# Fitting an antibody to the helices and loops of CopZ

How do you grip a surface that offers so little to hold? Our target is CopZ, a copper resistance protein from Actinomycetes. The site combines an alanine-rich helix, a few charged side chains and loops dotted with glycine, so a binder has to reconcile shallow nonpolar patches with polar groups that could just as well face water. Every structure and every effect on binding here is computed by a model, and none is measured.

The target: MSQTRTYQVRGMTCGHCAGAVTAELEKLGGVTAVAVEVVPQGDSPVTVTSTAALTDDAVRAAVAVAGYELVGTPSL

The starting antibody Fv: VH: QVQLQQSAAELARPGASVKMSCKASGYDFLFSALHWIKQRPGQGLEWIGYIIPYFDYTEYNQKFRDKTTLTADKSSSTAYMQLSSLTSEDSAVYYCARASAGGRGGIYWGQGTLVTVSA VL: QAVVTQESALTTSPGETVTLTCRSSTGAAIADYDVNWVQEKPDHLFTGLIGGTSNRAPGVPARFSGSLIGDKAALTITGAQTEDEAIYFCALISSNRWVFGGGTKLTVL

Backbone model:
């Protein structure tokens, strides 16, 4: 039951930001990989791979704990 | 439009508790941090902490951890702050506030709730 | 906890350019923070002016700008107005933790 989704995250400006987002997403049950492409001054794609179904709401809240904002609808 | 409407002023006695509210609209209440801030008369601003309503996730400034309890009612988009064991040091205006991610909209402020603690 | 330092008071005149500054005492680079500027007017009227160090909030007059100057964040008012007389706070935000400066009382005479 592995799935991969890409989310758009607003507010990230550097690699430090990528680490914070990754750490919070990895706390969600079943997350096995997080890939962050920081786009300064824009929305950064964050790709999450998990063995458990993650709700978009859980991902959104984890990103909010890191201090950033999940925007738009995630794409597969 | 982001709006934060706070509850009316409170008058309380030392040792009591008060609970104030902040009704939010115009943004994603469940998945955004809502912050609380204290301002004593003639003094600066102190950050208290925040809640992310979806998880009931809270973080507190260490100074306020034993004084404050932050909660939220997800269905009414309302956050609450309870102050316990009131002293005169708790007499202040308390604000709820929200910062936009990446600073794109700046900080939005509630109008404040005055708490007066008097014997 | 970081200590955030601002000028306690500044005086300017209508039409002049004035710059308010904000720095952290802990040695963390100011560029690592989401710097916000907030205006307090009488009757506890708080308005967010700048977020993300340099992004003007909607409806804020163009005379307000935010920047980094050396190890400080700066709020510049280009062509100060009498209604700009207020207290200005900076807030340093990192991972949802906020630290306020002591505020600068700006007088416009």
């Amino acid at each position: 039951m592995s799935q991969t989704r890409t989310y758009q995250v607003r507010g990230m400006t550097c690699g430090h930001c990528a680490g914070a987002v990754t750490a919070e997403l990895e706390k969600l049950g079943g997350v096995t990989a997080v890939a962050v492409e920081v786009v300064p001054q824009g929305d950064s794609p964050v790709t999450v791979t998990s063995t458990a179904a993650l709700t978009d709401d859980a991902v959104r809240a984890a990103v909010a704990v890191a201090g950033y904002e999940l925007v738009g609808t995630p794409s597969l | 439009q982001v709006q934060l409407q706070q509850s009316a002023a409170e008058l309380a006695r030392p040792g009591a508790s008060v609970k104030m509210s902040c009704k939010a609209s115009g943004y994603d209440f469940l998945f955004s941090a809502l912050h609380w801030i204290k301002q004593r008369p003639g003094q600066g601003l102190e950050w208290i902490g925040y809640i992310i309503p979806y998880f009931d996730y809270t973080e507190y400034n260490q100074k306020f951890r034993d004084k404050t309890t932050l909660t939220a009612d997800k269905s009414s988009s309302t956050a609450y702050m309870q102050l316990s064991s009131l002293t005169s040091e708790d007499s202040a205006v308390y604000y709820c506030a929200r910062a936009s991610a990446g600073g794109r909209g700046g900080i939005y402020w509630g109008q404040g709730t005055l708490v007066t603690v008097s014997a | 906890q970081a200590v955030v330092t601002q000028e306690s008071a500044l005086t300017t005149s209508p039409g002049e350019t004035v710059t308010l500054t904000c720095r952290s005492s802990t040695g963390a680079a100011i560029a690592d923070y989401d710097v916000n500027w907030v205006q307090e007017k009488p009757d506890h009227l708080f308005t967010g002016l700048i977020g993300g160090t340099s992004n003007r909030a909607p409806g804020v007059p163009a005379r307000f700008s935010g920047s980094l100057i050396g190890d400080k964040a700066a709020l510049t008012i280009t062509g100060a107005q009498t209604e700009d007389e207020a207290i200005y706070f900076c807030a340093l935000i990192s991972s949802n933790r906020w630290v306020f400066g002591g505020g600068t009382k700006l007088t416009v005479l």

Numbering runs sequentially along each chain, without an antibody numbering scheme. Antibody residues always carry VH or VL, and unprefixed residues belong to CopZ. Each variant is compared with the parent sequence, the best design up to that point.

At the outset, VH D28 forms a salt bridge with R60, and VH F31 lies against D57 and R60. CDR-H2 covers the same helix from D57 to V65. In CDR-H3, VH A101 meets Y68 and E69, and VH R104 sits by R10. VL N96 hydrogen bonds to the backbone of A64.

## VH I52L and VL D32G

This pair is predicted to be beneficial. VH I52 touches A64 and V65; leucine keeps both and reaches A61, while nearby VH F55 gains A62 and V65. Moving the side-chain branch one carbon outward may suit this shallow surface. Neither residue at VL 32 makes steady contact, but we cannot separate the two replacements. Both enter the parent sequence.

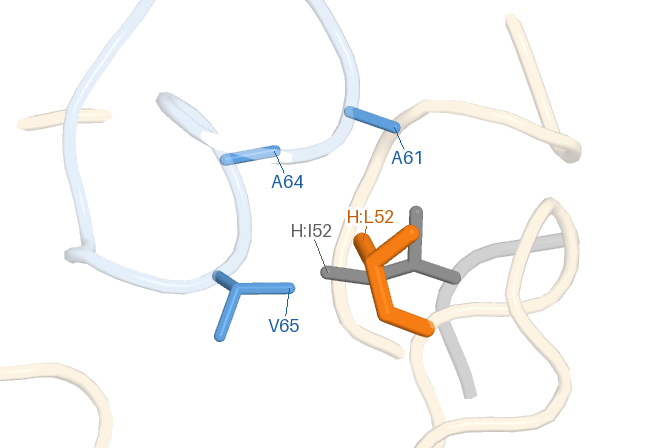
VH I52L beside A61, A64 and V65, with the old side chain gray, the new one orange and the target's residues blue. The close-ups each come from a single predicted structure, whose polar contacts are dashed; the description keeps to bonds found in a majority of the models.

## VH F31L

Here the replacement is predicted to be strongly deleterious. The phenylalanine spans D57, R60 and A61, whereas leucine holds only R60. The antibody shifts, and although VH Y54 finds a hydrogen bond to D57, the VH D28 salt bridge breaks and VH L52 and VH Y54 leave A61. The flat ring probably helps seat its neighbours, and it stays.

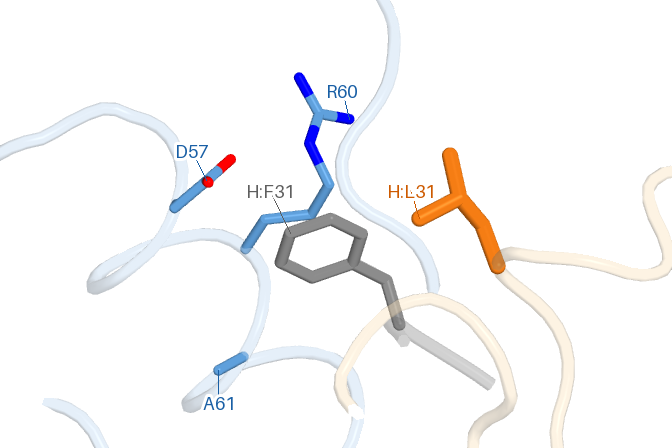
VH F31L with target residues D57, R60 and A61.

## VH F55Y

Adding one hydroxyl is predicted to be harmful. VH F55 covers A61, A62 and V65, but tyrosine retains only A61, and VH L52 loses V65 too. Those target side chains offer a hydroxyl no partner, which may explain the poorer fit. We keep phenylalanine.

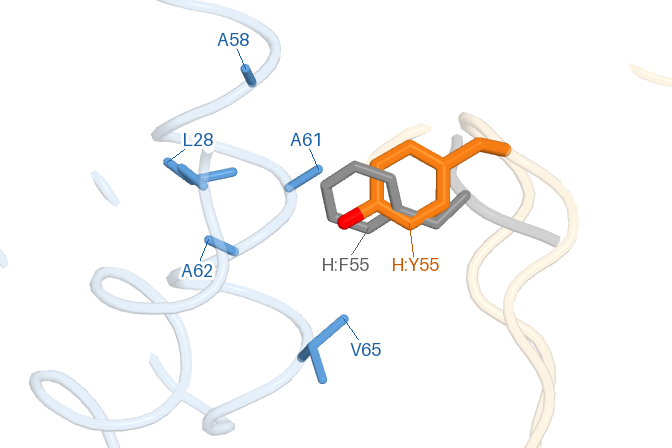
VH F55Y with L28, A58, A61, A62 and V65.

## VH D28E and VH F31W

Together, these are predicted to be very harmful. Glutamate has the charge of aspartate, yet the salt bridge to R60 disappears. Tryptophan touches R60 but gives up D57 and A61. The binding mode moves, costing CDR-H2 contacts with A61 and A62, despite new ones from VH Y54 to D57 and VH R104 to Q41. Either longer side chain could be upsetting the spacing, and neither is kept.

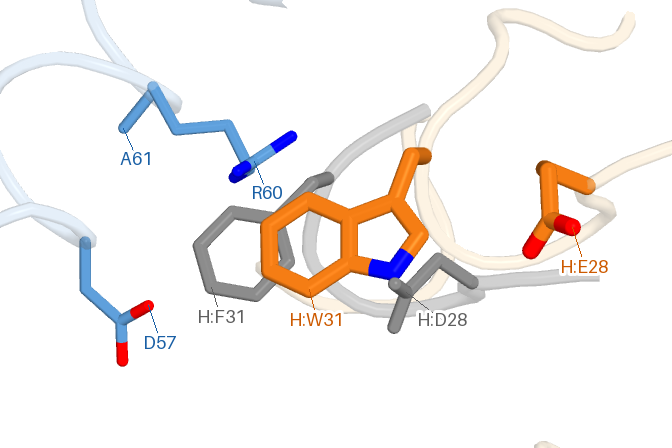
VH D28E and VH F31W near D57, R60 and A61.

## VH Y50R and VH L52N

This variant is predicted to be deleterious. VH Y50 only grazes V65, while arginine hydrogen bonds to its backbone. Asparagine at VH 52 bonds to the backbone of A64 and still touches V65, but the leucine's packing on A61 and A64 is gone, and VH F55 leaves V65. The new hydrogen bonds apparently fail to repay the lost nonpolar contact and the cost of shedding water. The parent sequence stands.

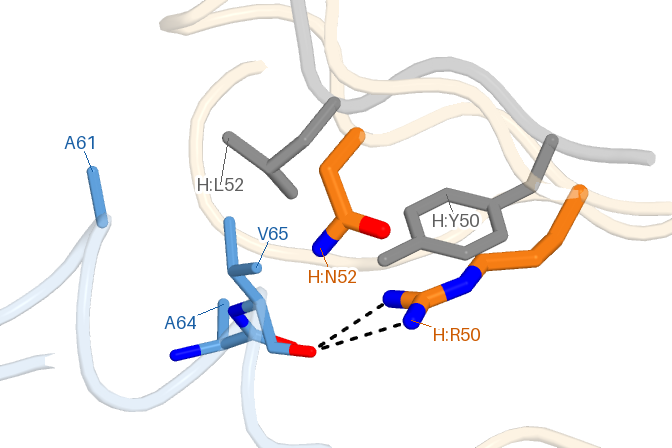
VH Y50R and VH L52N alongside A61, A64 and V65.

## VL S95L

The leucine is predicted to be neutral. Serine brushes A20, V65 and A66, and leucine just as lightly brushes A20, A66 and Y68; elsewhere, VH Y54 picks up A58. There seems to be room for the larger group, with little gained by filling it. The parent sequence retains serine.

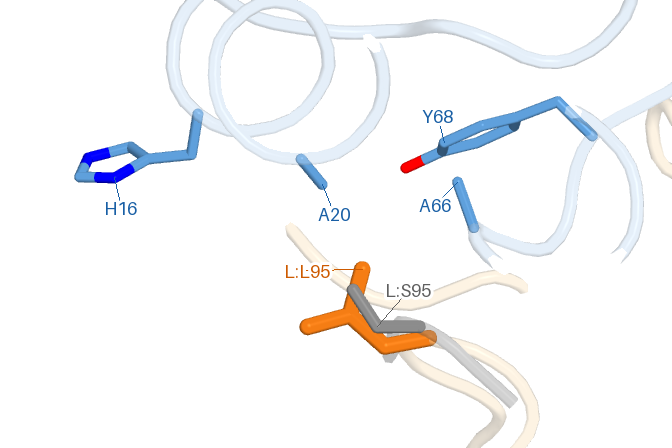
VL S95L among H16, A20, A66 and Y68.

## VH F55L and VH G102I

The combination is predicted to be harmful. Like tyrosine before it, leucine at VH 55 keeps A61 while losing A62 and V65, and VH L52 again slips off V65. Isoleucine at VH 102 rests on G11, which glycine only skims, and in the shifted complex VL N55 hydrogen bonds to Q41. The repeated losses suggest that the helix needs a ring both broad and nonpolar, though the isoleucine may share the blame. We drop both.

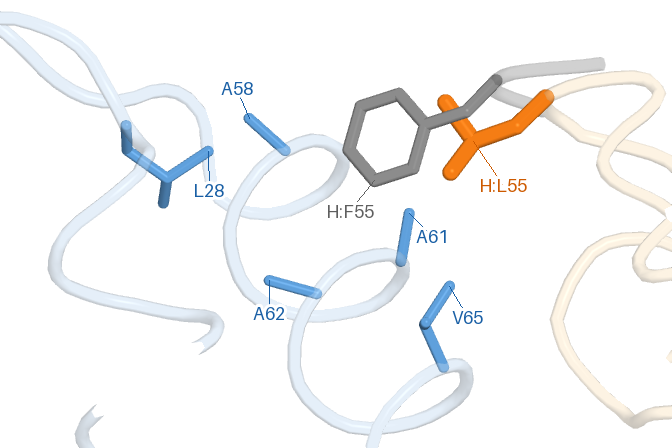
VH F55L with L28, A58, A61, A62 and V65.

## VH F31L and VH Y57K

These two are predicted to be deleterious. This time leucine preserves the phenylalanine's contacts with D57, R60 and A61, yet the VH D28 salt bridge is lost again. Lysine touches V65 as the tyrosine does, but brings a positive charge near K27. VH Y54 gains A58 and VH F55 gains L28, without rescuing the variant. The broken bridge is common to both VH F31L variants, so supporting it may be part of the ring's role. Neither replacement carries forward.

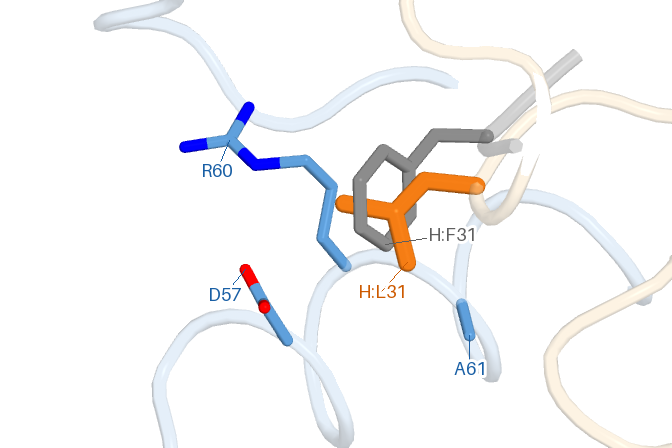
VH F31L against D57, R60 and A61.

## VH A101G and VL S95L

This pairing is predicted to be helpful. VH A101 leans on Y68 and E69; with its methyl gone, the backbones of VH G101 and VH G102 hydrogen bond to E69. VH R104 leaves R10, a like charge, to touch Q41 and bond to the backbone of G42. VL L95 still only skims A20 and A66.

Since VL S95L alone is predicted to be neutral, the glycine is the likelier cause, perhaps by letting the loop approach more closely, though the two may cooperate. Both join the parent sequence.

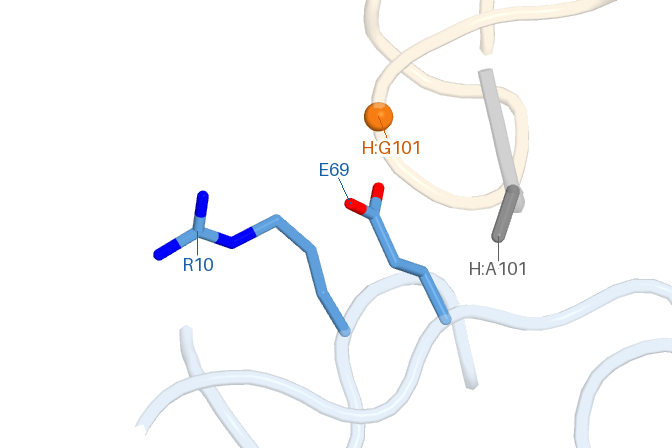
VH A101G near R10 and E69, with the old binder laid onto the new pose.

## VL L95Y

A ring at this position is predicted to be strongly harmful. Tyrosine presses on A20, which leucine hardly reaches, and the antibody moves. VH Y54 gains a hydrogen bond to D57, but VH F31 loses D57 and A61, and VH L52 loses A61. A spot that accepts serine or leucine may be too tight for tyrosine, whose bulk could lever the heavy chain out of place. Leucine remains.

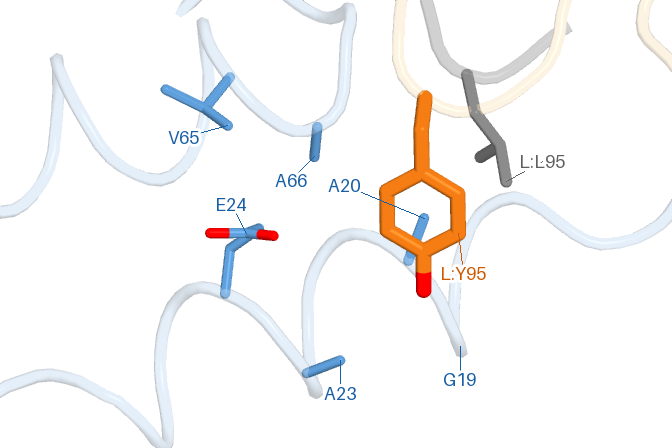
VL L95Y with nearby A20, A23, E24, V65 and A66.

## VH F31R and VH G102L

The effect is predicted to be severely deleterious. In the parent sequence, VH F31 covers D57, R60 and A61, and the VH G102 backbone bonds to E69. The variant has no reliable placement on CopZ, so there are no new contacts to read. Arginine could repel R60, and leucine could crowd CDR-H3, but these are conjectures. Both are discarded.

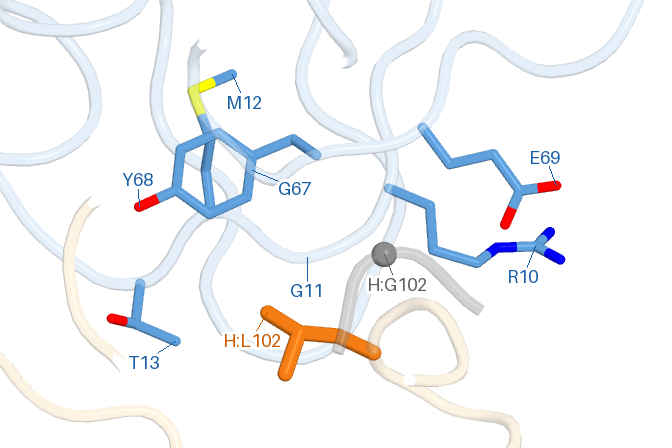
VH G102L near G11, G67, Y68 and E69, with the variant laid onto the earlier design's pose.

## VH F31R and VH L52M

This pair, too, is predicted to be very harmful. It replaces the ring at VH 31 and the branched leucine that covers A61, A64 and V65, and again the model cannot settle on a complex. Suspicion falls on the arginine, which the two variants share, although it is never tested alone and we cannot clear the flexible methionine. The parent sequence is unchanged.

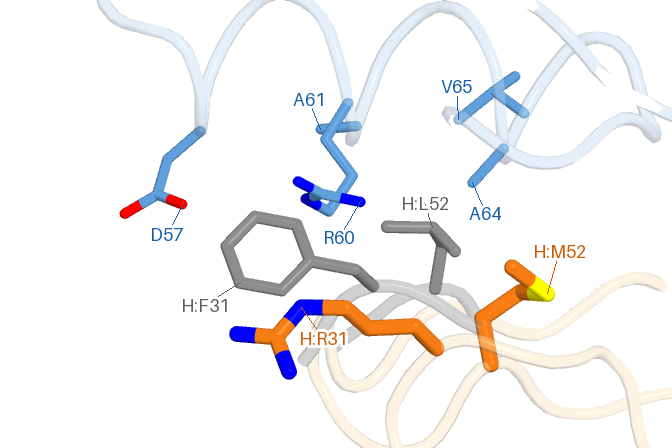
VH F31R and VH L52M with D57, R60, A61, A64 and V65.

## VH Y54R

On its own, this replacement is predicted to be strongly deleterious. Tyrosine lies across D57 and A61, and with arginine no trustworthy arrangement emerges. Although arginine could in principle pair with D57, the result suggests that the ring's flat surface matters more than an opposite charge. Tyrosine stays.

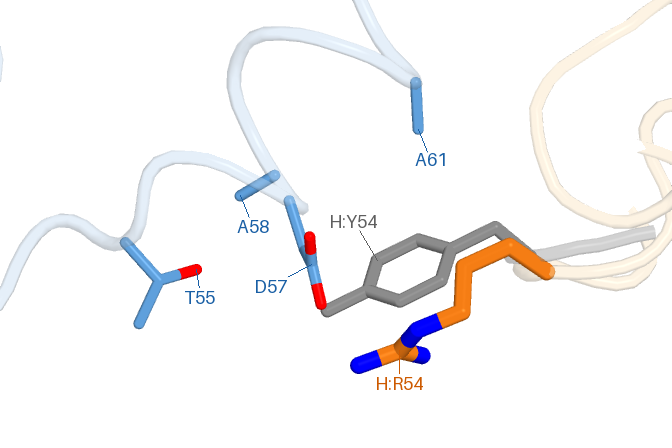
VH Y54R near T55, D57, A58 and A61, with the variant laid onto the earlier design's pose.

## VL D34N

Turning this acid into an amide is predicted to be beneficial. Aspartate has no stable target contact, whereas asparagine hydrogen bonds to the backbone of G11. The VL G32 backbone now bonds to T13, VH R104 settles against G42, and VH R98 forms a salt bridge with E69, while VH G102 gives up its bond to E69. An amide can donate a hydrogen bond where a carboxylate cannot, which plausibly draws this loop toward the target. The asparagine enters the parent sequence.

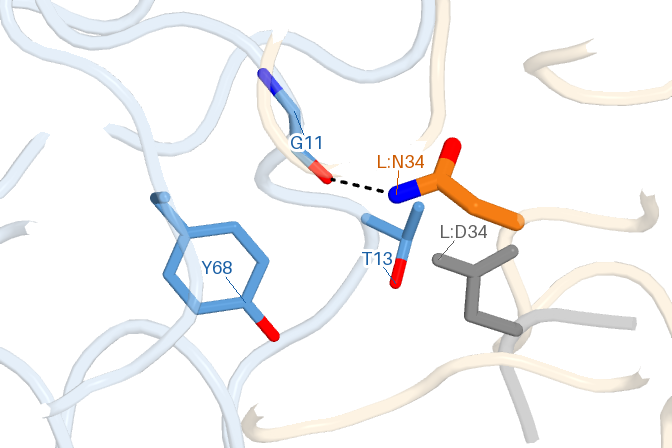
VL D34N with G11, T13 and Y68.

## VL N96W

Tryptophan here is predicted to be severely harmful. VL N96 hydrogen bonds to the backbone of A64 and V65 and rests against G67; without it, the model finds no dependable binding mode. Carbonyls at the end of a helix lack their usual partners, and a small amide probably serves them far better than a bulky indole. We keep asparagine.

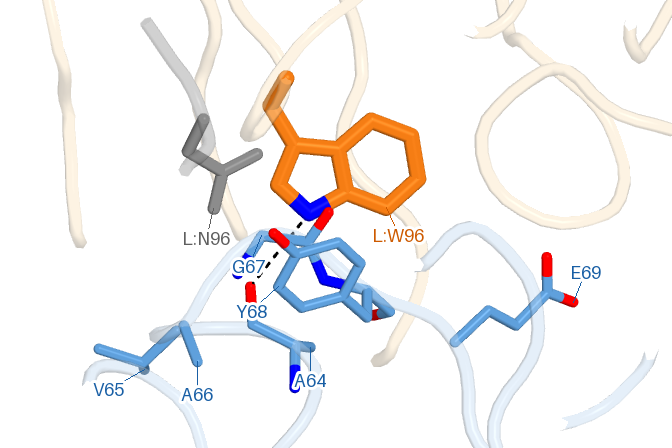
VL N96W near A64, V65, A66, G67, Y68 and E69.

## VH Y50F and VL S94R

Jointly, these are predicted to be helpful. In this parent sequence VH Y50 hydrogen bonds to the backbone of V65, and phenylalanine gives that up for a glancing touch. VL S94 brushes Y68, and arginine brushes both Y68 and C17. These contacts do not explain the gain, and neither replacement can claim it alone. Both are carried forward.

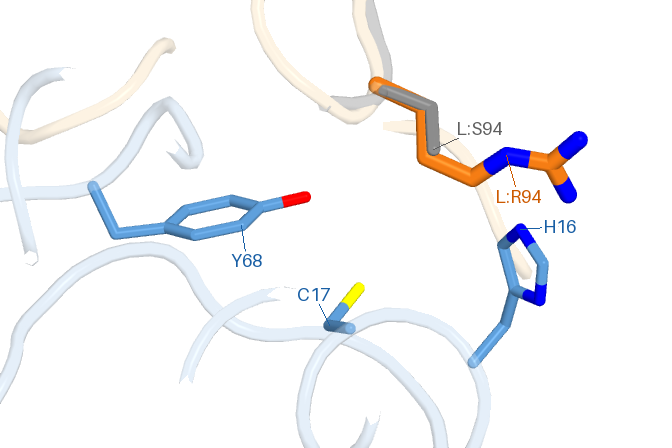
VL S94R beside H16, C17 and Y68.

## VH R104P

Proline is predicted to be deleterious. By now VH R104 lies along R10, G11 and Q41 and hydrogen bonds to the backbone of M12, P40 and G42. Proline makes no lasting contact, and the links from VH R98 and VH G101 to E69 and from VL G32 to T13 also vanish. The long arginine seems to tie the target's loops to CDR-H3, though proline may also distort the antibody backbone. Arginine is retained.

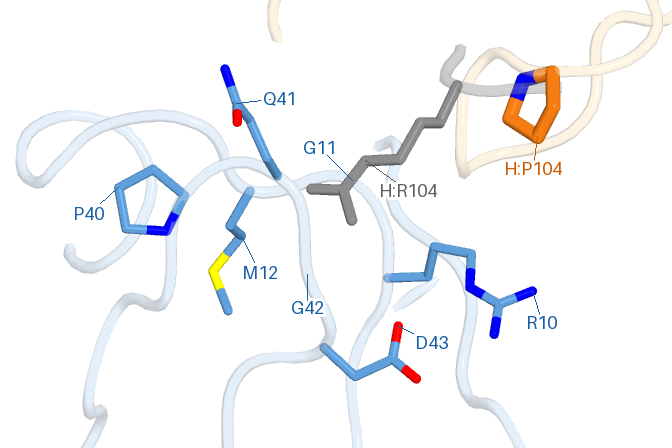
VH R104P with R10, G11, M12, P40, Q41 and G42.

## The resulting design

The best design overall carries VH Y50F, VH I52L and VH A101G, along with VL D32G, VL D34N, VL S94R and VL S95L. It is predicted to bind far better than the start, and the model is confident in its interface. In this complex VL L95 rests on H16 and Y68, and its backbone hydrogen bonds to Y68.

Its sequence: VH: QVQLQQSAAELARPGASVKMSCKASGYDFLFSALHWIKQRPGQGLEWIGFILPYFDYTEYNQKFRDKTTLTADKSSSTAYMQLSSLTSEDSAVYYCARASGGGRGGIYWGQGTLVTVSA VL: QAVVTQESALTTSPGETVTLTCRSSTGAAIAGYNVNWVQEKPDHLFTGLIGGTSNRAPGVPARFSGSLIGDKAALTITGAQTEDEAIYFCALIRLNRWVFGGGTKLTVL

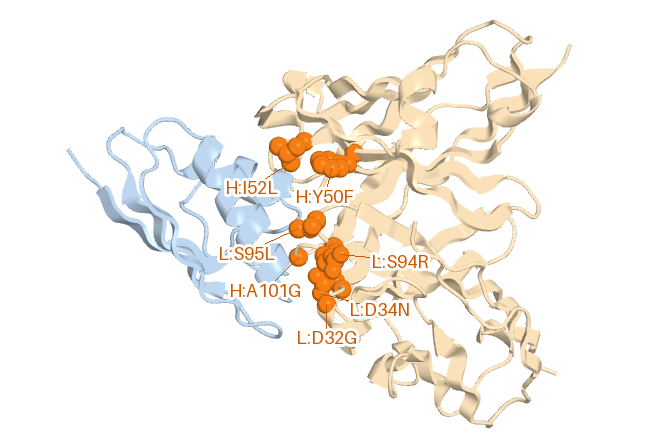
The whole final complex, with CopZ pale blue, the antibody pale orange and the side chains that differ from the start as orange spheres.

## What CopZ asks of a binder

Along the helix from D57 to V65, the predictions favor broad, largely nonpolar side chains: phenylalanine at VH 31 and VH 55, tyrosine at VH 54 and VH 57, and leucine at VH 52. Beside them, VH D28 pairs with R60.

Around the helix end and the loops, they favor hydrogen bonds to the target's backbone, from small amides at VL 34 and VL 96 and a long arginine at VH 104. Glycine at VH 101 appears to let CDR-H3 approach E69, which VH R98 holds in a salt bridge.

They disfavor positive or added polar groups on the helix-facing patch, even a single hydroxyl at VH 55, as well as large rings at VL 95 and VL 96 and proline at VH 104. Variants that replace VH F31 or enlarge VH G102 also fare worse, though the latter is only tested alongside other changes. In these models, a new contact is seldom worth having if it pulls the heavy chain off A61 and V65.